The starting design is a nanobody against the ribonuclease P protein component of Microbulbifer, modelled with CDR3 across the target's strands, CDR2 beside a helix and a loop, and CDR1 at the edge. All structures and outcomes here are computed, and none has been tested experimentally.

Target sequence: MNTGQDRPDQSFGKTRRLLTADAFNAVFSEPQIKSAHPQAVLLARPSNQPCSRMGLVVAKKKIRLACDRNRFKRIAREAFRCHFAVHLPVDVVVIARPGAGEMDTAALHKMFGKLWRKLQKRVEQHLREAGAS

Starting nanobody: EVQLQASGGGLVQAGGSLRLSCAASGSIDSILARAWYRQSPGKERELVAKSIDDLTFYADSVKGRFTISNDAAKNTVDLQMNSLKPEDTAVYYCNAMKIIILGDDDILNFVWGQGTQVTVSS

Structure prediction before any mutation:
């Protein structure tokens, strides 16, 4: 049951997801901003969209058990929804790296908290520098 | 450091098939994505296919005809090209995107292999 609270929109809907192969490929072709950890990499690119969006690449070869892949995805999305600014016009792809499946829930929350906050700082700096022209 | 070696090009008649292969060596664990690009005379280089782990992408002009795949045993990324057309004539280049994690100074680079000529005759 979702509780209705008067807070900034933290929902994760279609407008917050990369939905097409072309959207993913755009990020991989020109990843202008990044935030990295040995177990996960975030790549980002400015977009023409009004809100920030994310996509996930969580391969079976990187995280073998489906439950661990689902847990990784859930925590990555939760941290994005809760900690990354909605109004930034940027597309982000989260890529799981070897070892991510062995991280417990607390470690994943800590890692993604750092990754998303660092990415937001770097995106904001990048957009300011691009706007200074 | 990552080195890429492309092979498998050649001359083939329209409707035929070729398989390109790109072997990677060096610090291959740093590779996030591998791709094939092509460049025809007088045109800009264009993406043909890209592979990021289980995710694949294809240019509209090759969808259904070309297949990108990884061969873990050979450490190659291959491009199977079927139903070839004269318009597919180009120099084909393989590419890898790599990351080196240094904490606050992570490095993201693209590495290119040498081109291999594909010629499709009528």
């Amino acid at each position: 049951m979702n509780t209705g609270q008067d807070r900034p929109d933290q929902s994760f809907g279609k407008t917050r997801r990369l939905l097409t192969a072309d959207a993913f490929n755009a990020v991989f072709s020109e990843p202008q901003i990044k935030s990295a950890h040995p177990q996960a990499v975030l790549l980002a690119r400015p977009s023409n969209q009004p809100c920030s969006r994310m996509g996930l690449v969580v391969a079976k070869k990187k995280i073998r058990l489906a439950c661990d892949r689902n847990r990784f995805k859930r925590i990555a999305r939760e941290a994005f929804r809760c900690h990354f600014a909605v109004h930034l016009p940027v597309d982000v792809v989260v890529i799981a790296r070897p070892g991510a499946g062995e991280m417990d829930t607390a470690a994943l929350h800590k890692m993604f908290g750092k990754l998303w906050r660092k990415l937001q700082k770097r995106v904001e700096q990048h957009l300011r520098e691009a706007g200074a022209s | 450091e990552v080195q890429l070696q492309a092979s498998g090009g050649g001359l083939v008649q329209a409707g035929g098939s070729l398989r390109l292969s790109c072997a990677a060596s060096g610090s291959i664990d740093s590779i996030l994505a591998r791709a094939w690009y092509r460049q025809s005379p007088g045109k800009e280089r264009e993406l043909v296919a890209k592979s990021i782990d289980d995710l694949t992408f294809y240019a509209d002009s090759v969808k259904g005809r070309f297949t990108i795949s990884n061969d873990a045993a050979k450490n190659t990324v291959d491009l199977q090209m079927n139903s070839l057309k004269p318009e597919d004539t180009a120099v084909y280049y393989c590419n890898a995107m790599k990351i080196i994690i240094l904490g606050d100074d992570d490095i993201l680079n693209f590495v290119w292999g040498q081109g291999t000529q594909v010629t499709v005759s009528s």

Numbering runs sequentially along each chain, not by an antibody scheme. Every swap is in the binder, and each mutant is made from the best design so far, called the parent sequence.

The first mutant combines D54V in CDR2 with D106I in CDR3. Asp54 grazes target Ala59 and Lys60, while Asp106 packs and hydrogen-bonds with target Lys34 and Ala36. Its predicted binding underperforms the parent sequence. Ile106 keeps the packing but loses the hydrogen bonds, Val54 finds no steady partner, and the pose shifts. Losing either acid could be responsible.

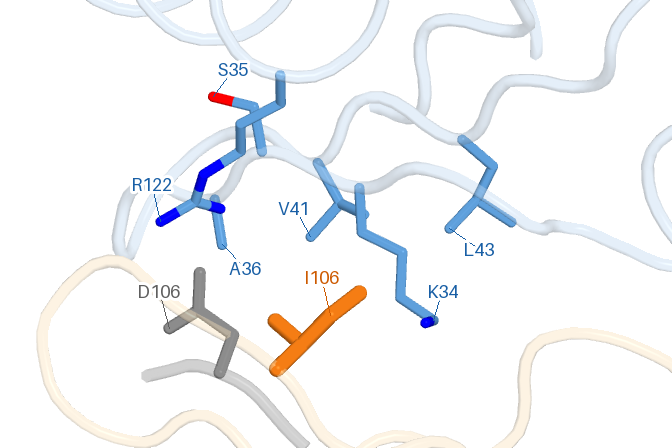
D106I near target Lys34, Ala36 and Val41, with the old side chain gray, the new one orange and the target blue. In every panel, a dashed line is a polar contact in that particular model; the text follows the consensus of the predictions, so the two can differ.

I100L and D106E change a CDR3 residue with no steady contact and the aspartate against target Lys34 and Ala36. This mutant is predicted to bind better, and both swaps are kept. Leu100 remains uninvolved, while Glu106 forms salt bridges with target Lys118 and Arg122. Its extra methylene probably brings the charge within reach of that helix.

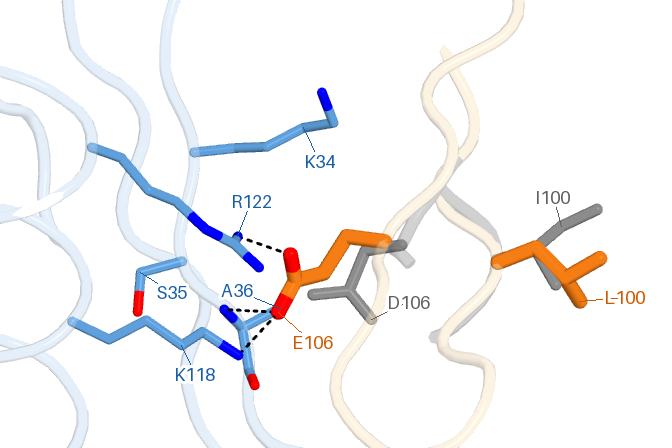
D106E and I100L, with target Lys34, Ala36, Lys118 and Arg122.

D29Y replaces a CDR1 residue whose backbone bonds to target Arg97, and I107E one that brushes target Lys34. The pair is predicted to preserve affinity and is not adopted. Both contacts persist, as expected where the side chains do little.

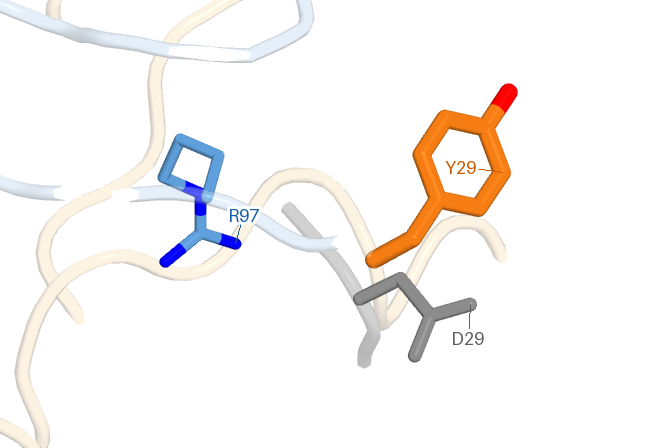
D29Y beside target Arg97.

D54T and F57I alter CDR2, where Asp54 skims target Ala59 and Lys60 and Phe57 rests on target Asn25. After these swaps, the target is expected to be bound less well. Thr54 still skims Ala59 and Ile57 still meets Asn25, so the contacts offer little explanation.

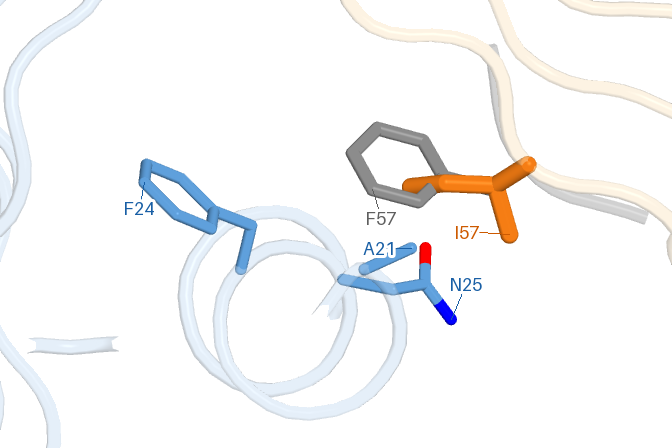
F57I with target Ala21, Phe24 and Asn25.

L55Y and I99F put rings in place of side chains lying on target Phe24 and Val41, respectively. Predicted binding falls short of the parent sequence. Tyr55 adds target Phe28 and a bond to the Ala21 backbone, and Phe99 adds target Ala36. However, binder Leu32, Asp53 and Met97 each lose packing, suggesting that the bulk displaces neighbours.

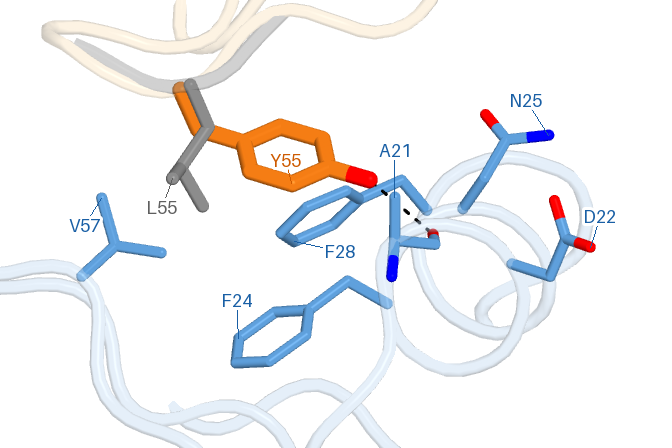
L55Y with target Ala21, Phe24 and Phe28.

D53E and D54E lengthen adjacent acids. Asp53 packs on target Val57 and Ala59 and pairs with Lys62, while Asp54 lies loosely by target Ala59 and Lys60. The mutant is predicted to bind about equally, and the parent sequence stays. Glu53 repeats the old contacts, and Glu54 bonds to the target's Lys60 backbone, so this loop seems to accept either length.

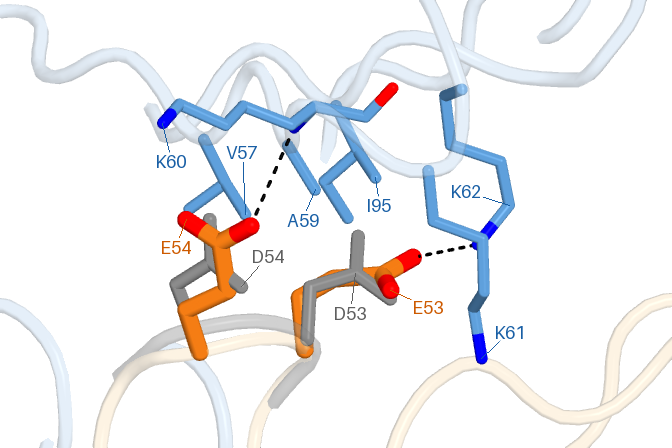
D53E and D54E with target Val57, Ala59, Lys60 and Lys62.

I107T and F110W change CDR3 residues that only graze the target, the former at Lys34 and the latter at Phe28, Ser29 and Pro31. The pair is predicted to enhance affinity and is carried forward. Thr107 stays peripheral, but Trp110 settles on target Pro31. Broad aromatic rings stack well on proline, a plausible source of the gain.

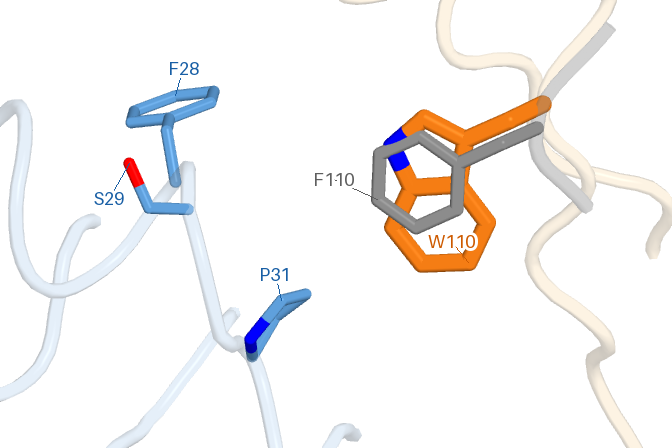
F110W with target Phe28, Ser29 and Pro31.

L32I alters a CDR1 residue on target Val41, and K50S shortens a CDR2 lysine hydrogen-bonded to target Asn25 and Ser29. The target should now be bound far less well, according to the prediction. Ile32 packs on target Arg97 instead, and Ser50 keeps only the Asn25 bond. Both lost leucine packing and lost lysine reach may matter.

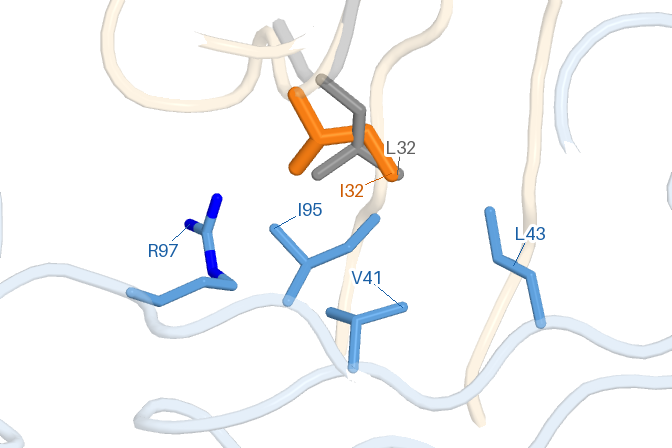
L32I among target Val41, Leu43, Ile95 and Arg97.

E106L removes the acid paired with target Lys118 and Arg122, while L108Q replaces a leucine on target Pro31, Lys34 and Leu43. Modelled binding trails the parent sequence. Leu106 packs but cannot form salt bridges, and Gln108 retains just a hydrogen bond to target Lys34. Each site apparently receives the chemistry better suited to the other.

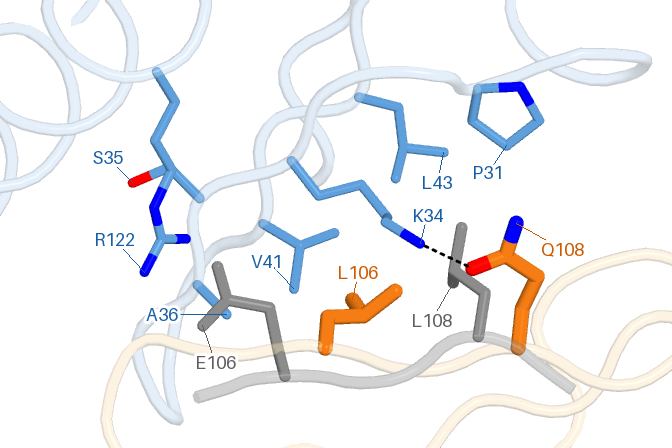
E106L and L108Q with target Pro31, Lys34, Leu43 and Arg122.

S30K changes a CDR1 serine that skims target Arg97, and L108S shrinks the leucine on target Pro31, Lys34 and Leu43. This mutant is predicted to bind far worse. Lys30 has no stable contact, and Ser108 reaches only target Lys34. Uncovering the hydrophobic patch is a likely cost, though a lysine near Arg97 may also hurt.

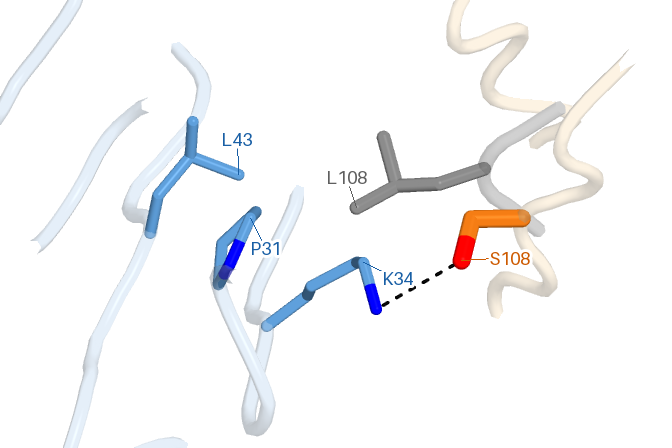
L108S with target Pro31, Lys34 and Leu43.

D53G deletes the side chain that meets target Val57, Ala59 and Lys62, and K98E reverses a CDR3 charge with no steady partner. The prediction classes this pair as affinity-enhancing, and it enters the parent sequence. Gly53 gives up the salt bridge and Glu98 has no steady contact, while binder Leu32 gains target Ile95 and binder Ile99 gains target Arg97. Glycine may let the loops settle, or Glu98 may suit the positively charged target.

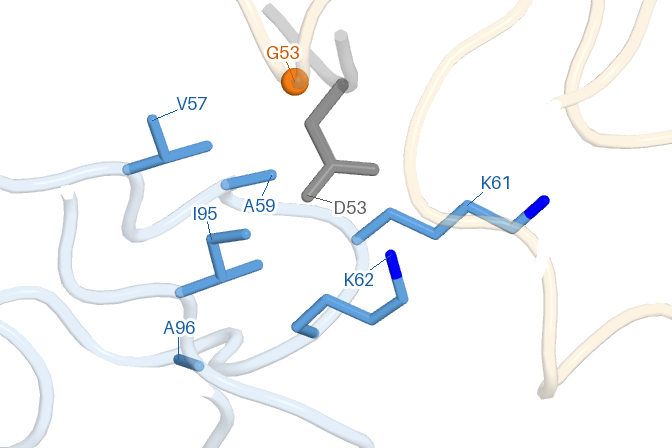
D53G with target Val57, Ala59 and Lys62.

L32W enlarges the residue on target Ile95, and F57Y adds a hydroxyl to the ring on target Asp22 and Asn25. The target is expected to be bound far more weakly. No reliable pose emerges, so there are no contacts to interpret, and crowding by tryptophan is only a guess.

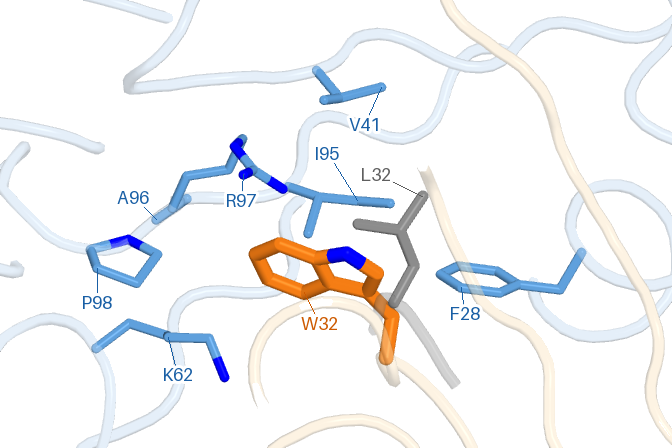
L32W with target Phe28, Val41, Ile95 and Arg97.

G53D restores an aspartate where glycine skims target Val57 and Ala59, and E106D shortens the acid bridging target Lys118 and Arg122. Predicted binding underperforms the parent sequence. Asp53 regains target Lys62, while Asp106 pairs with target Lys34 and Arg122 but misses Lys118. Reach at 106 may matter, although the two reversions cannot be separated.

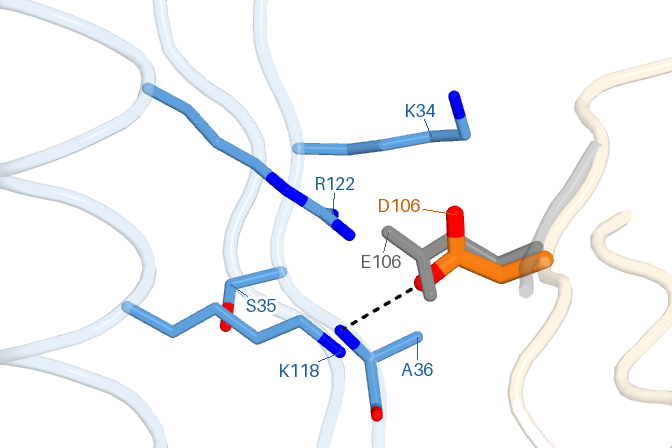
E106D with target Lys34, Lys118 and Arg122.

L32E puts a charge where leucine meets target Ile95, and I99F enlarges the residue on target Val41 and Arg97. The mutant binds far worse in the prediction. Glu32 forms salt bridges with target Lys62 and Arg97, and Phe99 spreads over target Lys34, Ala36, Val41 and Leu43. These gains may not repay the lost leucine packing and two lost backbone bonds, from binder Asp29 and Asp104.

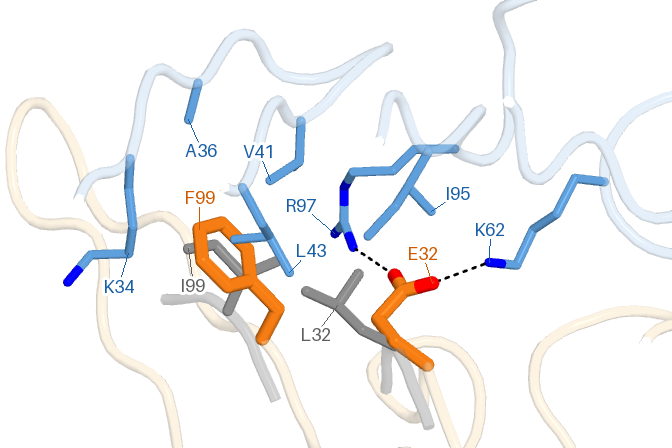
I99F and L32E with target Val41, Leu43, Lys62, Ile95 and Arg97.

I101V trims a CDR3 residue on target Ala36, and D104W replaces one whose backbone bonds to target Lys118. The pair is predicted to lower affinity. Val101 adds target His37 and Pro38, while Trp104 keeps the bond and packs on target His37, Lys114 and Leu115. Removing an acid beside this basic helix may outweigh the added packing.

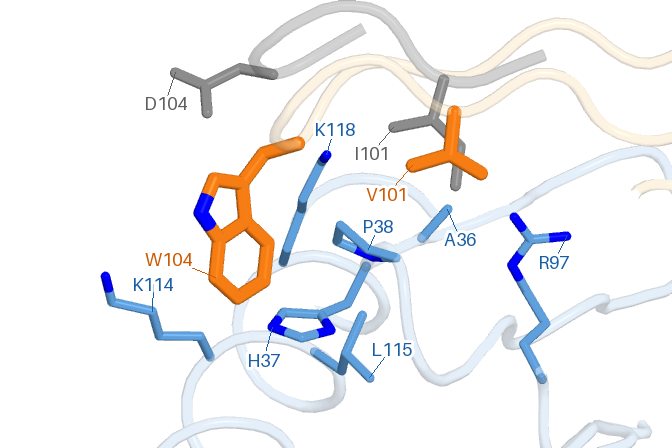
I101V and D104W with target Ala36, His37, Lys114 and Lys118.

K50S and L108S shorten the lysine on target Asn25 and Ser29 and the leucine on target Pro31, Lys34 and Leu43. Afterwards, the target is expected to be bound much less well. Ser50 holds only Asn25, Ser108 only Lys34, and binder Trp110 leaves target Pro31. Serine seems too short for either job.

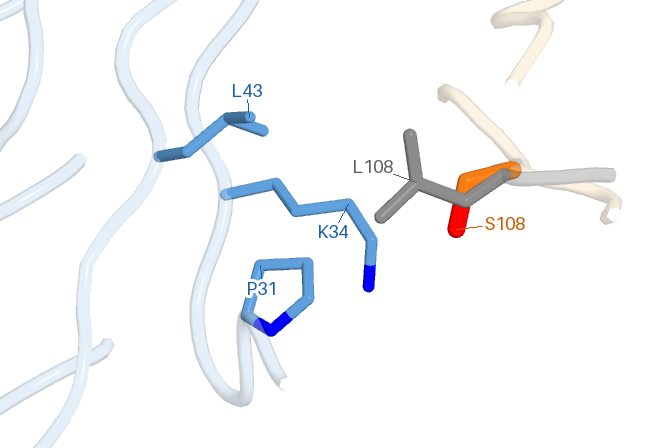
L108S beside target Pro31, Lys34 and Leu43.

G53F adds a ring where glycine brushes target Val57 and Ala59, and D104M changes the residue backbone-bonded to target Lys118. Computed binding falls far below the parent sequence. Phe53 packs on target Val57, Ala59, Lys62 and Ile95, but binder Asp54 loses Ala59 and Met104 has no lasting contact. Crowding at 53 or the missing acid at 104 could explain it.

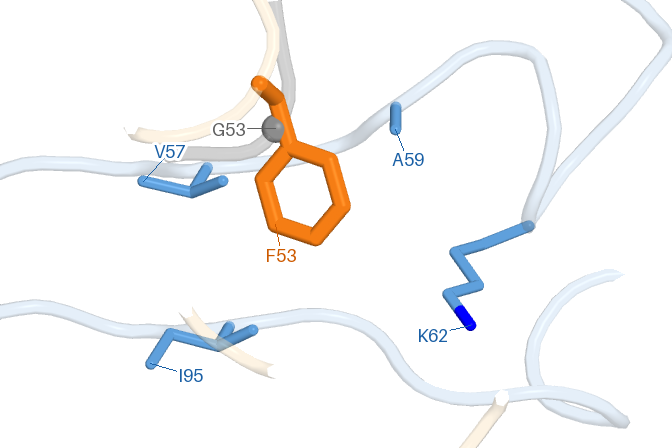
G53F with target Val57, Ala59, Lys62 and Ile95.

I52Y and F57Y place tyrosines in CDR2, where Ile52 meets target Phe28 and Val57 and Phe57 meets target Asp22 and Asn25. The mutant is predicted to bind about equally and is not kept. Tyr52 trades target Val57 for Phe24, and Tyr57 adds target Ala21. This tolerance suggests that L32W was the main problem in the earlier F57Y mutant.

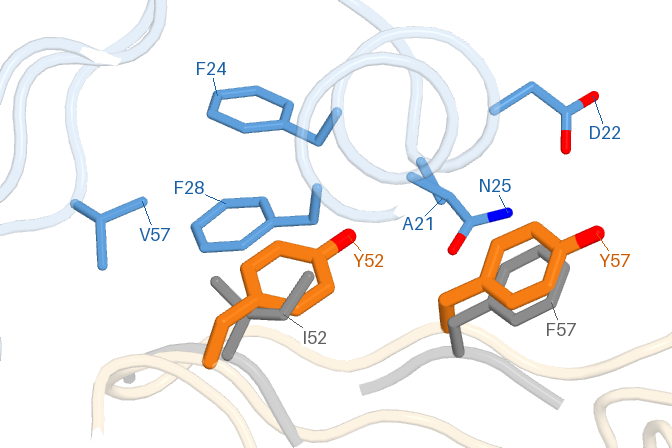
I52Y and F57Y with target Ala21, Phe24, Asn25 and Phe28.

The best design carries D53G, K98E, I100L, D106E, I107T and F110W. It has a confidently modelled interface and is predicted to bind far better than the start.

Final nanobody: EVQLQASGGGLVQAGGSLRLSCAASGSIDSILARAWYRQSPGKERELVAKSIGDLTFYADSVKGRFTISNDAAKNTVDLQMNSLKPEDTAVYYCNAMEILILGDDETLNWVWGQGTQVTVSS

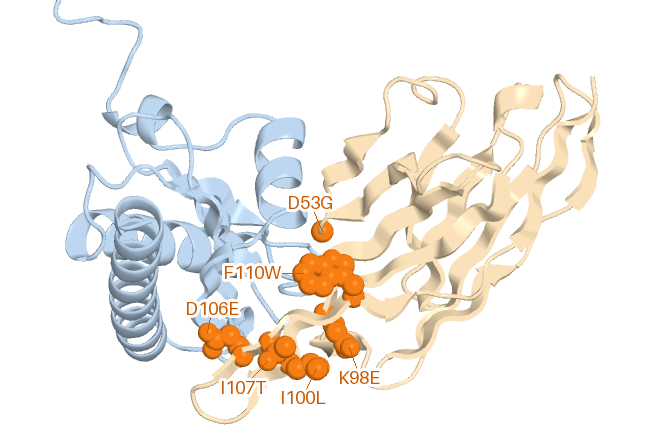
The final complex, with the target pale blue, the binder pale orange and side chains that differ from the start as orange spheres.

Because the swaps come in pairs, preferences at single positions are inferences. The predictions favor a long acid at binder 106, reaching target Lys118 and Arg122, and an acid nearby at 104. They favor leucine at 108 and tryptophan at 110 over target Pro31, with aliphatic Leu32 and Ile99 against the strands at target Ile95 and Val41. In CDR2, they favor Lys50 for target Asn25 and Ser29, glycine at 53, an acid at 54 and an aromatic ring at 57.

The changes to avoid, on these predictions, are polar residues at 108, hydrophobic ones at 104 or 106, serine at 50, phenylalanine at 53 or 99, and the tested replacements of Leu32. Extra contacts alone are a poor guide, since they often arrive at the expense of existing ones.